Student: An aspartate sits among the largely hydrophobic residues of this site on Rv1847, a putative bacterial esterase. Here are the sequences.

Target: MQPSPDSPAPLNVTVPFDSELGLQFTELGPDGARAQLDVRPKLLQLTGVVHGGVYCAMIESIASMAAFAWLNSHGEGGSVVGVNNNTDFVRSISSGMVYGTAEPLHRGRRQQLWLVTITDDTDRVVARGQVRLQNLEARP

Starting minibinder: GLYKITTSMRMSDDEIEATARVEYDDDPSSFYRVLAFFILYNLFNNEGLEAEILDMEINRDSAIVRTRIRYRGKIWNVRLQFRKGKPPEISITR

The predicted pose of the binder on its target:
């Protein structure tokens, strides 16, 4: 079956890692994204606080989703792939909800840079990172 | 702009019923593709989203997106209809 000339190419998508983390997106648009995650015991590292890698994964996914939304609201669309993730860990927590918010720093033709801030349920910053992503053109 | 979305789903052996509520006040005509993806993601990514967009019909004030998904071992046809000022309509069939 050939795709219709009046529609974009088929989008085959699987996103299994977000579901393993328990990541839930609540807001998405070309100018940002918001998501949340319930801290479960499996996400804790040896001393009982959230493993820093959880925040790295959250920040990567939230930035990627926001970048995808912007790319697909402008021009030819396409996909994005992360090429750098620089995350700082600011505050330790062991339970509760964490919330991530992406805001754009740069949205260019080839690359995007997004800032993602993770807060706890008292609105304190627990992690913050910058993700640089490469835009990949949509294939016909 | 940011779109806030709320979804719900009820599933039996042979039926899925789903609703979505989207809050936005921008012209969404360039965004219907992403909005459709976002709705499917929120509905079905609890087990890993597997979706194929088969067809999209986009107009100034409306859009129809027809998709095929694999969910819990079955193939479902999902039709998303967007109309300015109304919640999205979601039709799910085998």
């Amino acid at each position: 079956m050939q795709p219709s000339p009046d529609s974009p190419a088929p989008l085959n998508v699987t996103v299994p890692f977000d579901s393993e983390l328990g990541l839930q997106f609540t807001e998405l648009g070309p100018d940002g994204a918001r998501a949340q995650l319930d801290v479960r015991p499996k996400l804790l590292q040896l001393t009982g606080v959230v493993h820093g890698g959880v925040y790295c994964a959250m920040i990567e996914s939230i930035a990627s989703m926001a970048a995808f939304a912007w790319l697909n609201s402008h021009g030819e669309g396409g996909s994005v792939v992360g090429v750098n993730n620089n995350t700082d860990f600011v505050r330790s927590i062991s339970s509760g909800m964490v919330y991530g918010t992406a805001e754009p720093l740069h949205r260019g033709r080839r690359q995007q840079l997004w800032l993602v801030t993770i807060t706890d349920d008292t609105d304190r910053v627990v992690a913050r990172g910058q993700v640089r992503l490469q835009n990949l053109e949509a294939r016909p | 702009g940011l779109y806030k979305i709320t979804t719900s789903m009820r599933m039996s052996d042979d039926e899925i019923e789903a609703t979505a509520r989207v809050e936005y006040d921008d012209d969404p005509s360039s965004f219907y593709r992403v909005l459709a993806f976002f709705i499917l993601y929120n509905l079905f990514n609890n087990e890993g989203l597997e979706a194929e967009i088969l067809d999209m019909e986009i107009n100034r004030d409306s859009a129809i997106v027809r998709t095929r998904i694999r969910y819990r071992g079955k193939i479902w046809n999902v039709r998303l209809q967007f109309r300015k000022g109304k919640p999205p309509e979601i039709s799910i069939t085998r």

How do they meet?

Tutor: That aspartate, the target's Asp18, hydrogen-bonds to Tyr41 in the binder's first helix, while the binder's first strand pairs with the target's Thr26 and Leu28. All structures here are modeled, so every effect on binding is a prediction. Mutations are in the binder, and each variant is compared with the incumbent, the best design so far.

Student: Does predicted binding rise after Gly1Leu/Phe38Ser/Ile53Leu?

Tutor: No, it falls. Leu1 reaches the target's Pro30 and Leu53 adds a hydrogen bond to its Asn12. But Phe38 lay against the target's Phe25, Glu27 and Leu28, and serine only grazes Leu28. Losing that aromatic cover is a plausible cause.

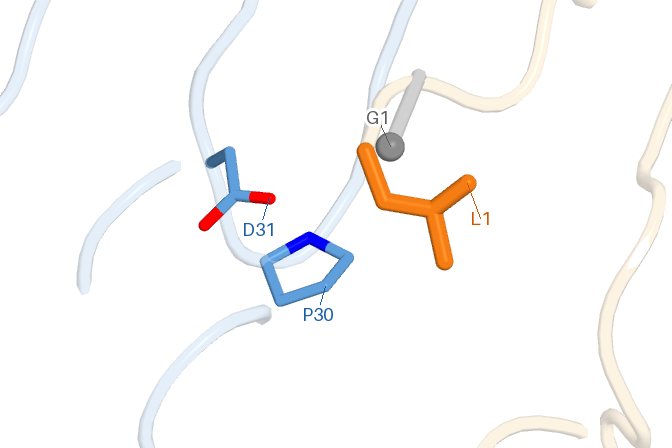
Gly1Leu near the target's Pro30 and Asp31, with the old side chain gray, the new one orange and target residues blue. The close-ups each come from a single predicted structure, whose polar contacts are dashed; some don't hold up in repeat predictions, and the text doesn't count them.

Student: Is Tyr41Arg/Ala51Val expected to bind less or more avidly than the incumbent?

Tutor: Less avidly, with no reliable placement on the target. Tyr41 combined its bond to Asp18 with ring contacts to the target's Val15, Phe25 and Met65. Arginine could pair with aspartate, but probably suits those greasy neighbors poorly.

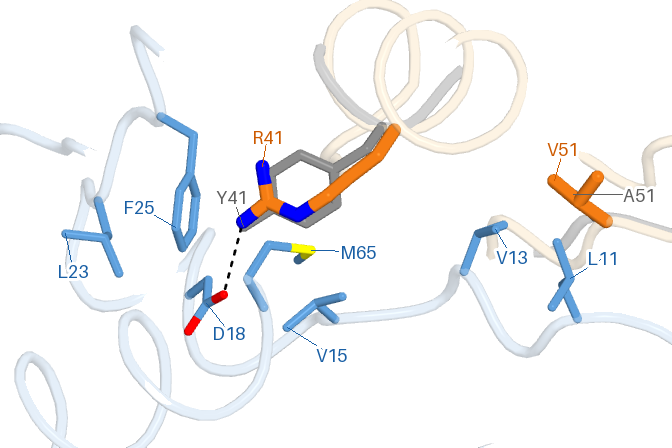
Tyr41Arg/Ala51Val with the target's Leu11, Val15, Asp18, Phe25 and Met65.

Student: Does Asn42Glu/Asn45Arg bind more tightly in the model?

Tutor: No, far less tightly, and its position is uncertain. Asn42 skimmed the target's Phe25, while Asn45 hydrogen-bonded to the backbone of its Val15. Longer, charged side chains may not fit there.

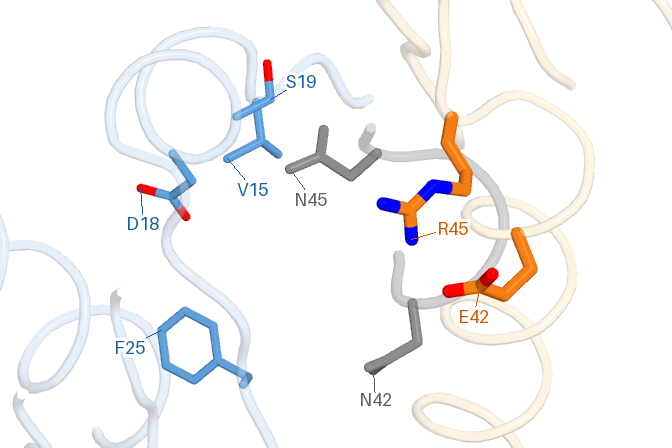
Asn42Glu/Asn45Arg laid onto the earlier design's pose, near the target's Val15, Asp18, Ser19 and Phe25.

Student: Up, down or flat: how does Phe31His/Ala51Val affect predicted binding?

Tutor: Up, making it the incumbent. His31 gives up phenylalanine's contacts with the target's Gly29, Pro30 and Ala69, but hydrogen-bonds to its Ser73. Where Ala51 only brushed the target's Leu11, Val51 meets Val13 and Thr14 and pairs with the Val13 backbone. Securing that loop may be what helps.

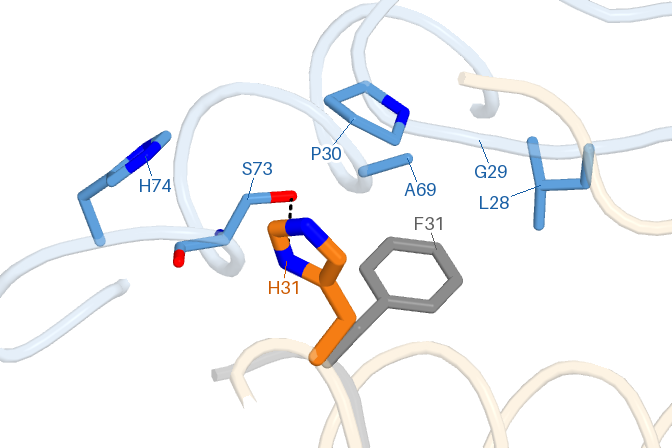
Phe31His beside the target's Gly29, Pro30, Ala69 and Ser73.

Student: Does computed binding rise after Leu2Phe/Tyr24Phe?

Tutor: No, it falls. Phe2 trades the target's Gly29 for Glu27 and Ala33, and binder position 24 stays off the interface. Val51 loses its backbone pairing, but the cause is unclear.

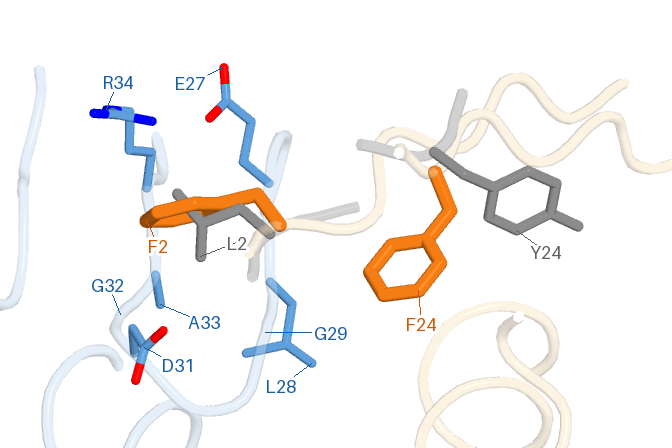
Leu2Phe beside the target's Glu27, Leu28, Gly32 and Ala33.

Student: Is Ile53Leu/Leu80Ile predicted to bind less or more avidly?

Tutor: More avidly, so both mutations carry forward. Leu53 still touches the target's Leu11, but loses isoleucine's backbone bond there and its contact with Val13. Ile80 has no lasting target contact, and Val51's pairing disappears here too. The contacts don't explain this gain.

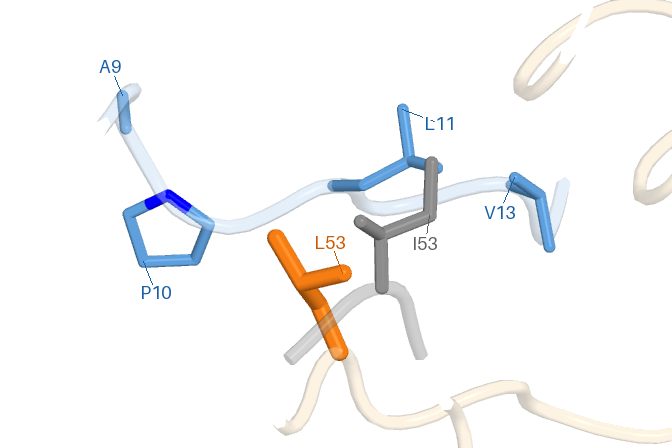
Ile53Leu near the target's Leu11 and Val13.

Student: Should Phe38Tyr/Met56Arg/Glu57Arg bind more tightly, going by the model?

Tutor: No, far less tightly, without a dependable pose. Tyrosine adds a hydroxyl to the ring that lay on the target's Phe25 and Leu28, and Arg56 puts charge where methionine grazed its Leu11. Either could be costly, as could the charge reversal at binder position 57.

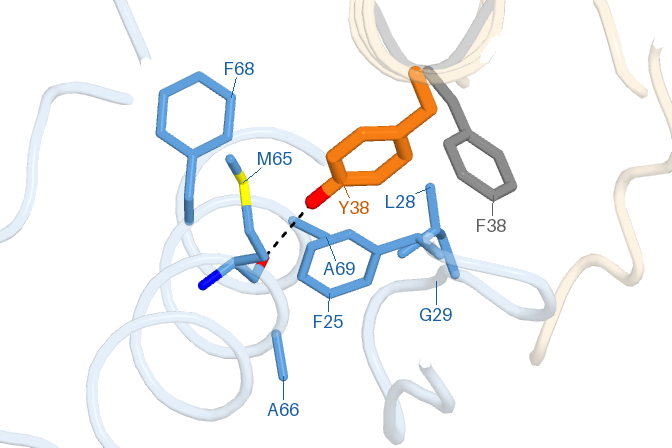
Phe38Tyr among the target's Phe25, Leu28, Met65 and Ala69.

Student: Up, down or flat for predicted binding with Ala63Gly?

Tutor: Up, giving a new incumbent. Neither residue, in the binder's fourth strand, touches the target steadily. Elsewhere, Glu50 gains the target's Pro16, Leu53 replaces Val51 against its Val13, and Val51 hydrogen-bonds to its Thr14. Removing a methyl group may let the binder settle differently.

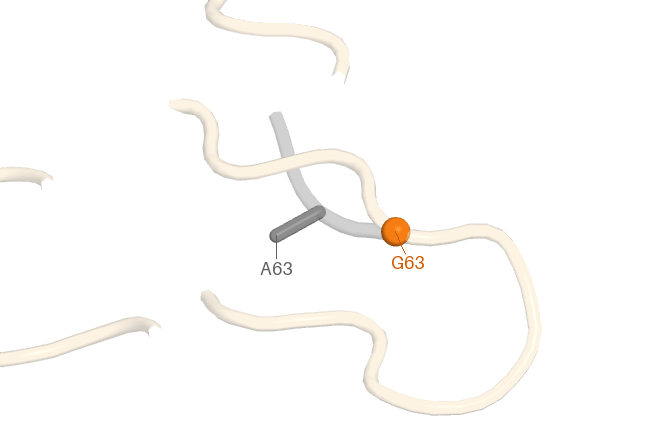
Ala63Gly, with no target residue close enough to be drawn.

Student: Does modeled binding rise after Tyr3Phe/Gly48Phe?

Tutor: No, it falls sharply. Phe3 keeps its backbone pairing with the target's Leu28 and adds Pro30, while Phe48 reaches the target's Ser19 and Glu20. However, the binder's Ile5 loses its pairing with Thr26, and Glu50 leaves Pro16. The loop may need glycine's flexibility.

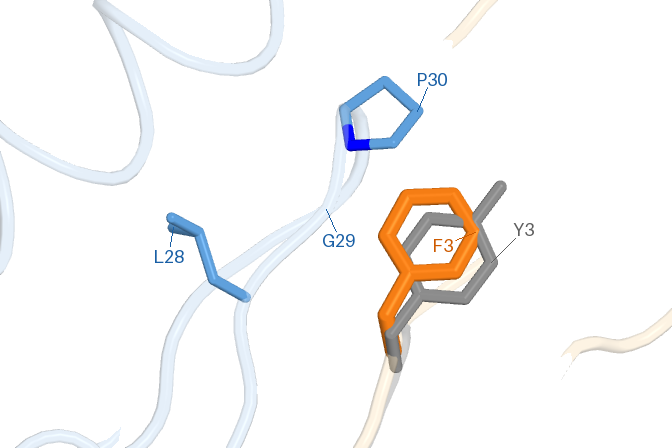
Tyr3Phe beside the target's Leu28, Gly29 and Pro30.

Student: Is Leu2Phe/His31Phe/Gln81Glu expected to bind less or more avidly?

Tutor: About equally avidly, so the incumbent stays. Phe31 regains the target's Gly29, Pro30 and Ala69. Phe2 leaves the target's Leu28 for Glu27, Ala33 and Arg34, and Glu81 is off the interface. Gains and losses may cancel.

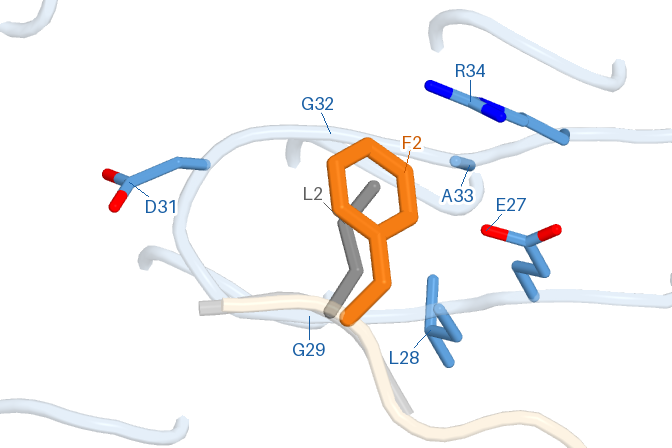
Leu2Phe near the target's Glu27, Gly32, Ala33 and Arg34.

Student: Is Tyr41Phe predicted to bind more tightly?

Tutor: No, less tightly. The ring still rests against the target's Val15, Phe25 and Met65, but without the hydroxyl it cannot bond to Asp18. As this is the only mutation, that hydrogen bond very likely matters.

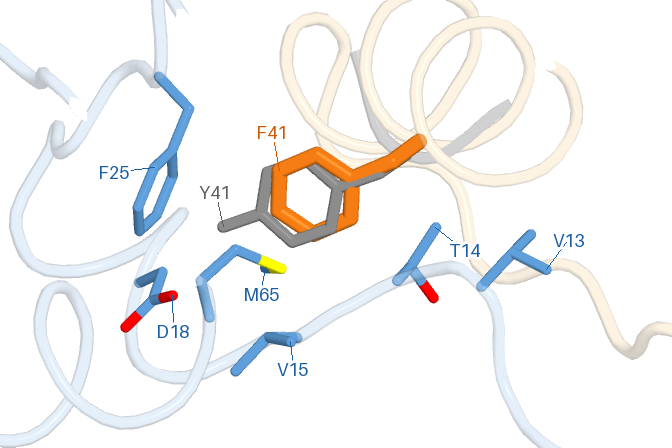
Tyr41Phe with the target's Val15, Asp18, Phe25 and Met65.

Student: Up, down or flat: what does Leu53Met do to computed binding?

Tutor: Essentially flat, and leucine stays. Methionine covers the same target residues, Leu11 and Val13, though the backbone bond that Leu53 has with Leu11 in the incumbent is gone. Either hydrophobic side chain seems to serve.

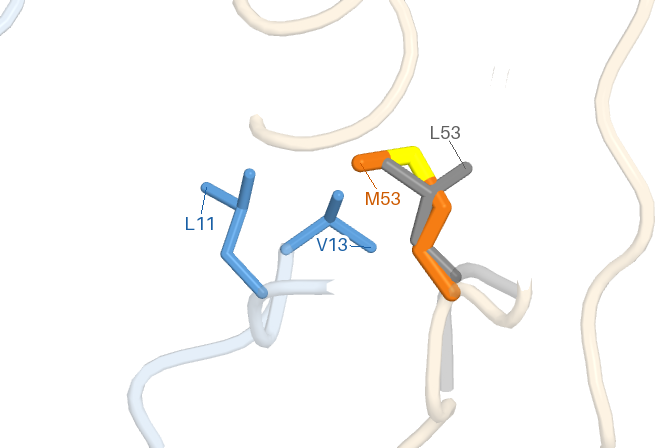
Leu53Met against the target's Leu11 and Val13.

Student: Does predicted binding rise after Leu2Asp?

Tutor: No, it falls. Leucine touched the target's Leu28 and Gly32. Aspartate gives that up and brings a negative charge close to the target's Glu27, so lost packing and repulsion probably both contribute.

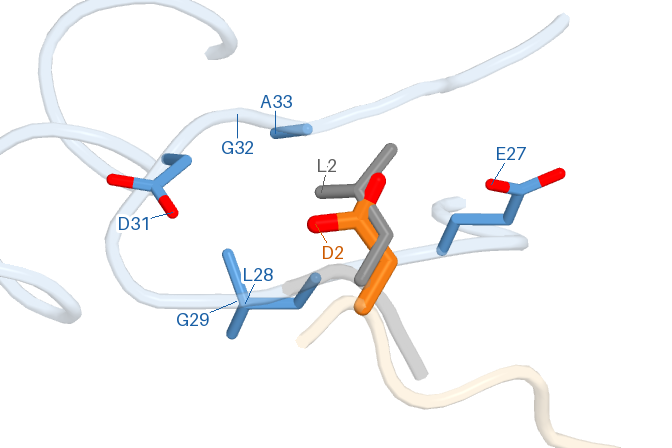
Leu2Asp near the target's Glu27, Leu28 and Gly32.

Student: Does the model have Thr6Arg/His31Phe/Gln81Glu binding less or more avidly?

Tutor: More avidly, and it becomes the incumbent. Phe31 again spans the target's Gly29, Pro30, Ala69 and Ser73, where histidine touched only Ser73. Arg6 and Glu81 make no steady target contact. His31Phe/Gln81Glu was neutral alongside Leu2Phe, so keeping Leu2, adding Arg6, or both may make the difference.

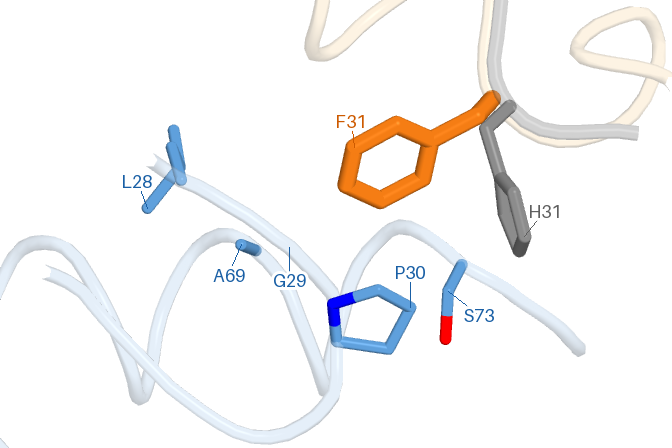
His31Phe with the target's Gly29, Pro30, Ala69 and Ser73.

Student: Is Leu40Tyr/Tyr41Phe expected to bind more tightly?

Tutor: No, far less tightly. The bond to the target's Asp18 goes again. Tyr40 touches the target's Val13 as leucine did, but the binder's Glu50 and Val51 let go of Pro16 and Thr14. The drop exceeds that for Tyr41Phe alone, hinting that the bulkier residue 40 disturbs this loop.

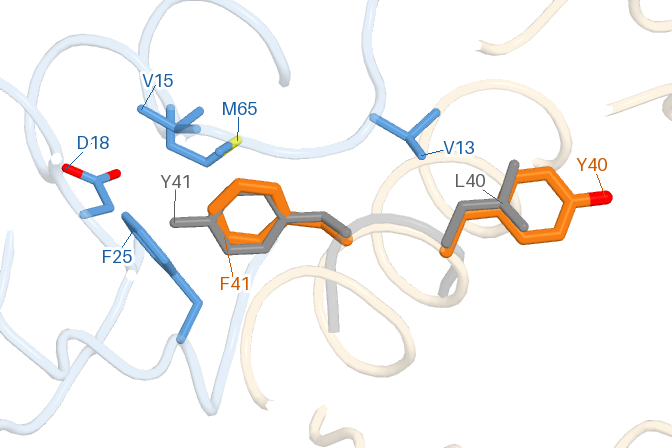
Leu40Tyr/Tyr41Phe near the target's Val13, Val15, Asp18 and Phe25.

Student: Up, down or flat in the prediction for Ser30Trp/Phe38Val/Tyr41Ile?

Tutor: Down, by a lot. Trp30 gains the target's Pro30, but Val38, while touching Leu28 and Met65, loses Phe25 and Glu27. Ile41 hardly reaches the target and cannot bond to Asp18. These shorter, branched side chains probably leave the middle of the interface underfilled.

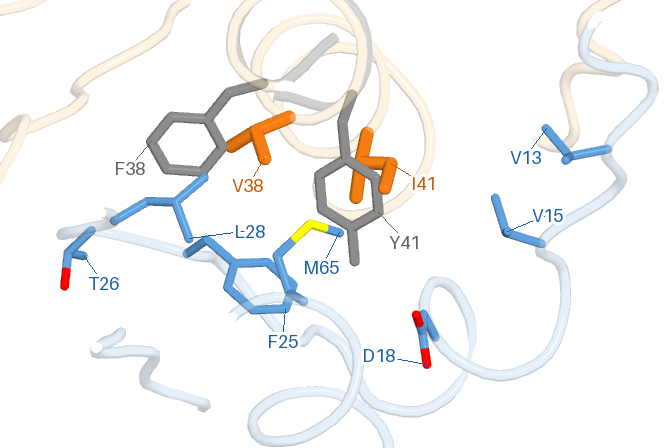
Phe38Val/Tyr41Ile facing the target's Asp18, Phe25, Leu28 and Met65.

Student: Does computed binding rise after Leu40Phe/Gly48Ser?

Tutor: No, it falls steeply. Phe40 keeps leucine's contact with the target's Val13, and Ser48, like glycine, just skims its Ser19. The binder's Glu50 again leaves Pro16. Both a ring at 40 and a replacement for Gly48 have accompanied large drops before, so either could be responsible.

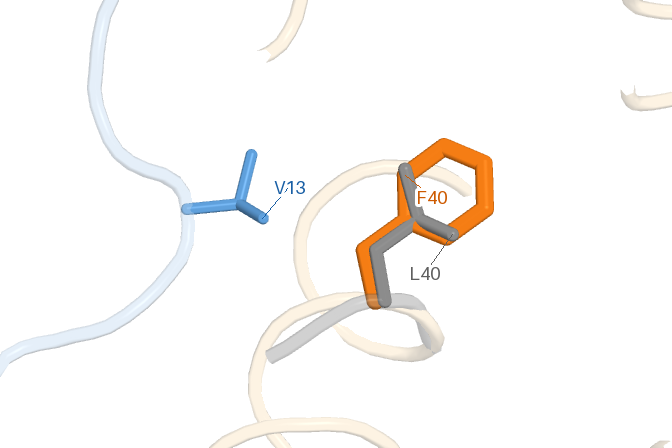
Leu40Phe beside the target's Val13.

Student: Is Lys4Tyr predicted to bind less or more avidly?

Tutor: Less avidly. Both side chains lie against the target's Glu27, but only lysine offers a complementary charge, which may explain the loss.

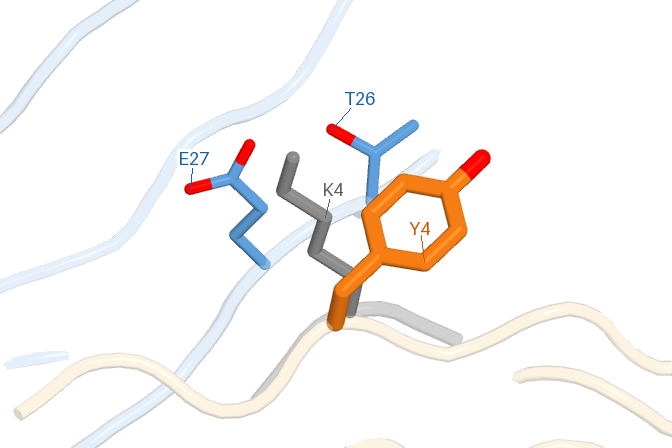
Lys4Tyr near the target's Thr26 and Glu27.

Student: Which design comes out best overall?

Tutor: The incumbent, predicted to bind far better than the start, with a confidently modeled interface. Its net mutations are Thr6Arg/Ala51Val/Ile53Leu/Ala63Gly/Leu80Ile/Gln81Glu.

Final sequence: GLYKIRTSMRMSDDEIEATARVEYDDDPSSFYRVLAFFILYNLFNNEGLEVELLDMEINRDSGIVRTRIRYRGKIWNVRIEFRKGKPPEISITR

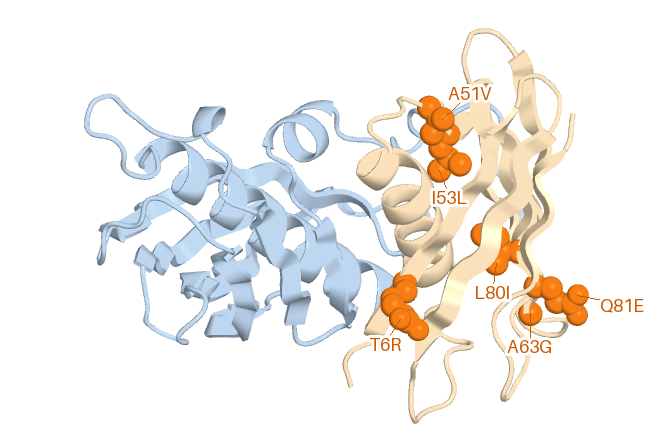
The final complex, with the target pale blue, the binder pale orange and side chains that differ from the start as orange spheres.

Student: What does this target want from a binder?

Tutor: The predictions favor a helix with aromatic residues at its center: Phe38 over the target's Phe25 and Leu28, and above all Tyr41, whose ring fits the hydrophobic patch while its hydroxyl reaches Asp18. The binder's Phe31, Val34 and Phe37 cover the target helix from Met65 to Ser73.

On one flank, they favor backbone pairing from the binder's Tyr3 and Ile5 to the target's Leu28 and Thr26, with Leu2 alongside and a positive Lys4 by Glu27. On the other, they favor a small polar Asn45 bonding to the target's Val15 and Ser19, and nonaromatic hydrophobic residues at binder positions 40, 51 and 53 along its Leu11 to Thr14 loop. Away from the interface, glycine is preferred to alanine at binder position 63.

They disfavor an acid at binder position 2 and losing the hydroxyl at 41. With less certainty, since those mutations came in groups, they also disfavor shrinking Phe38 or making it polar, rings at 40, charges at 42 and 45, and replacing Gly48.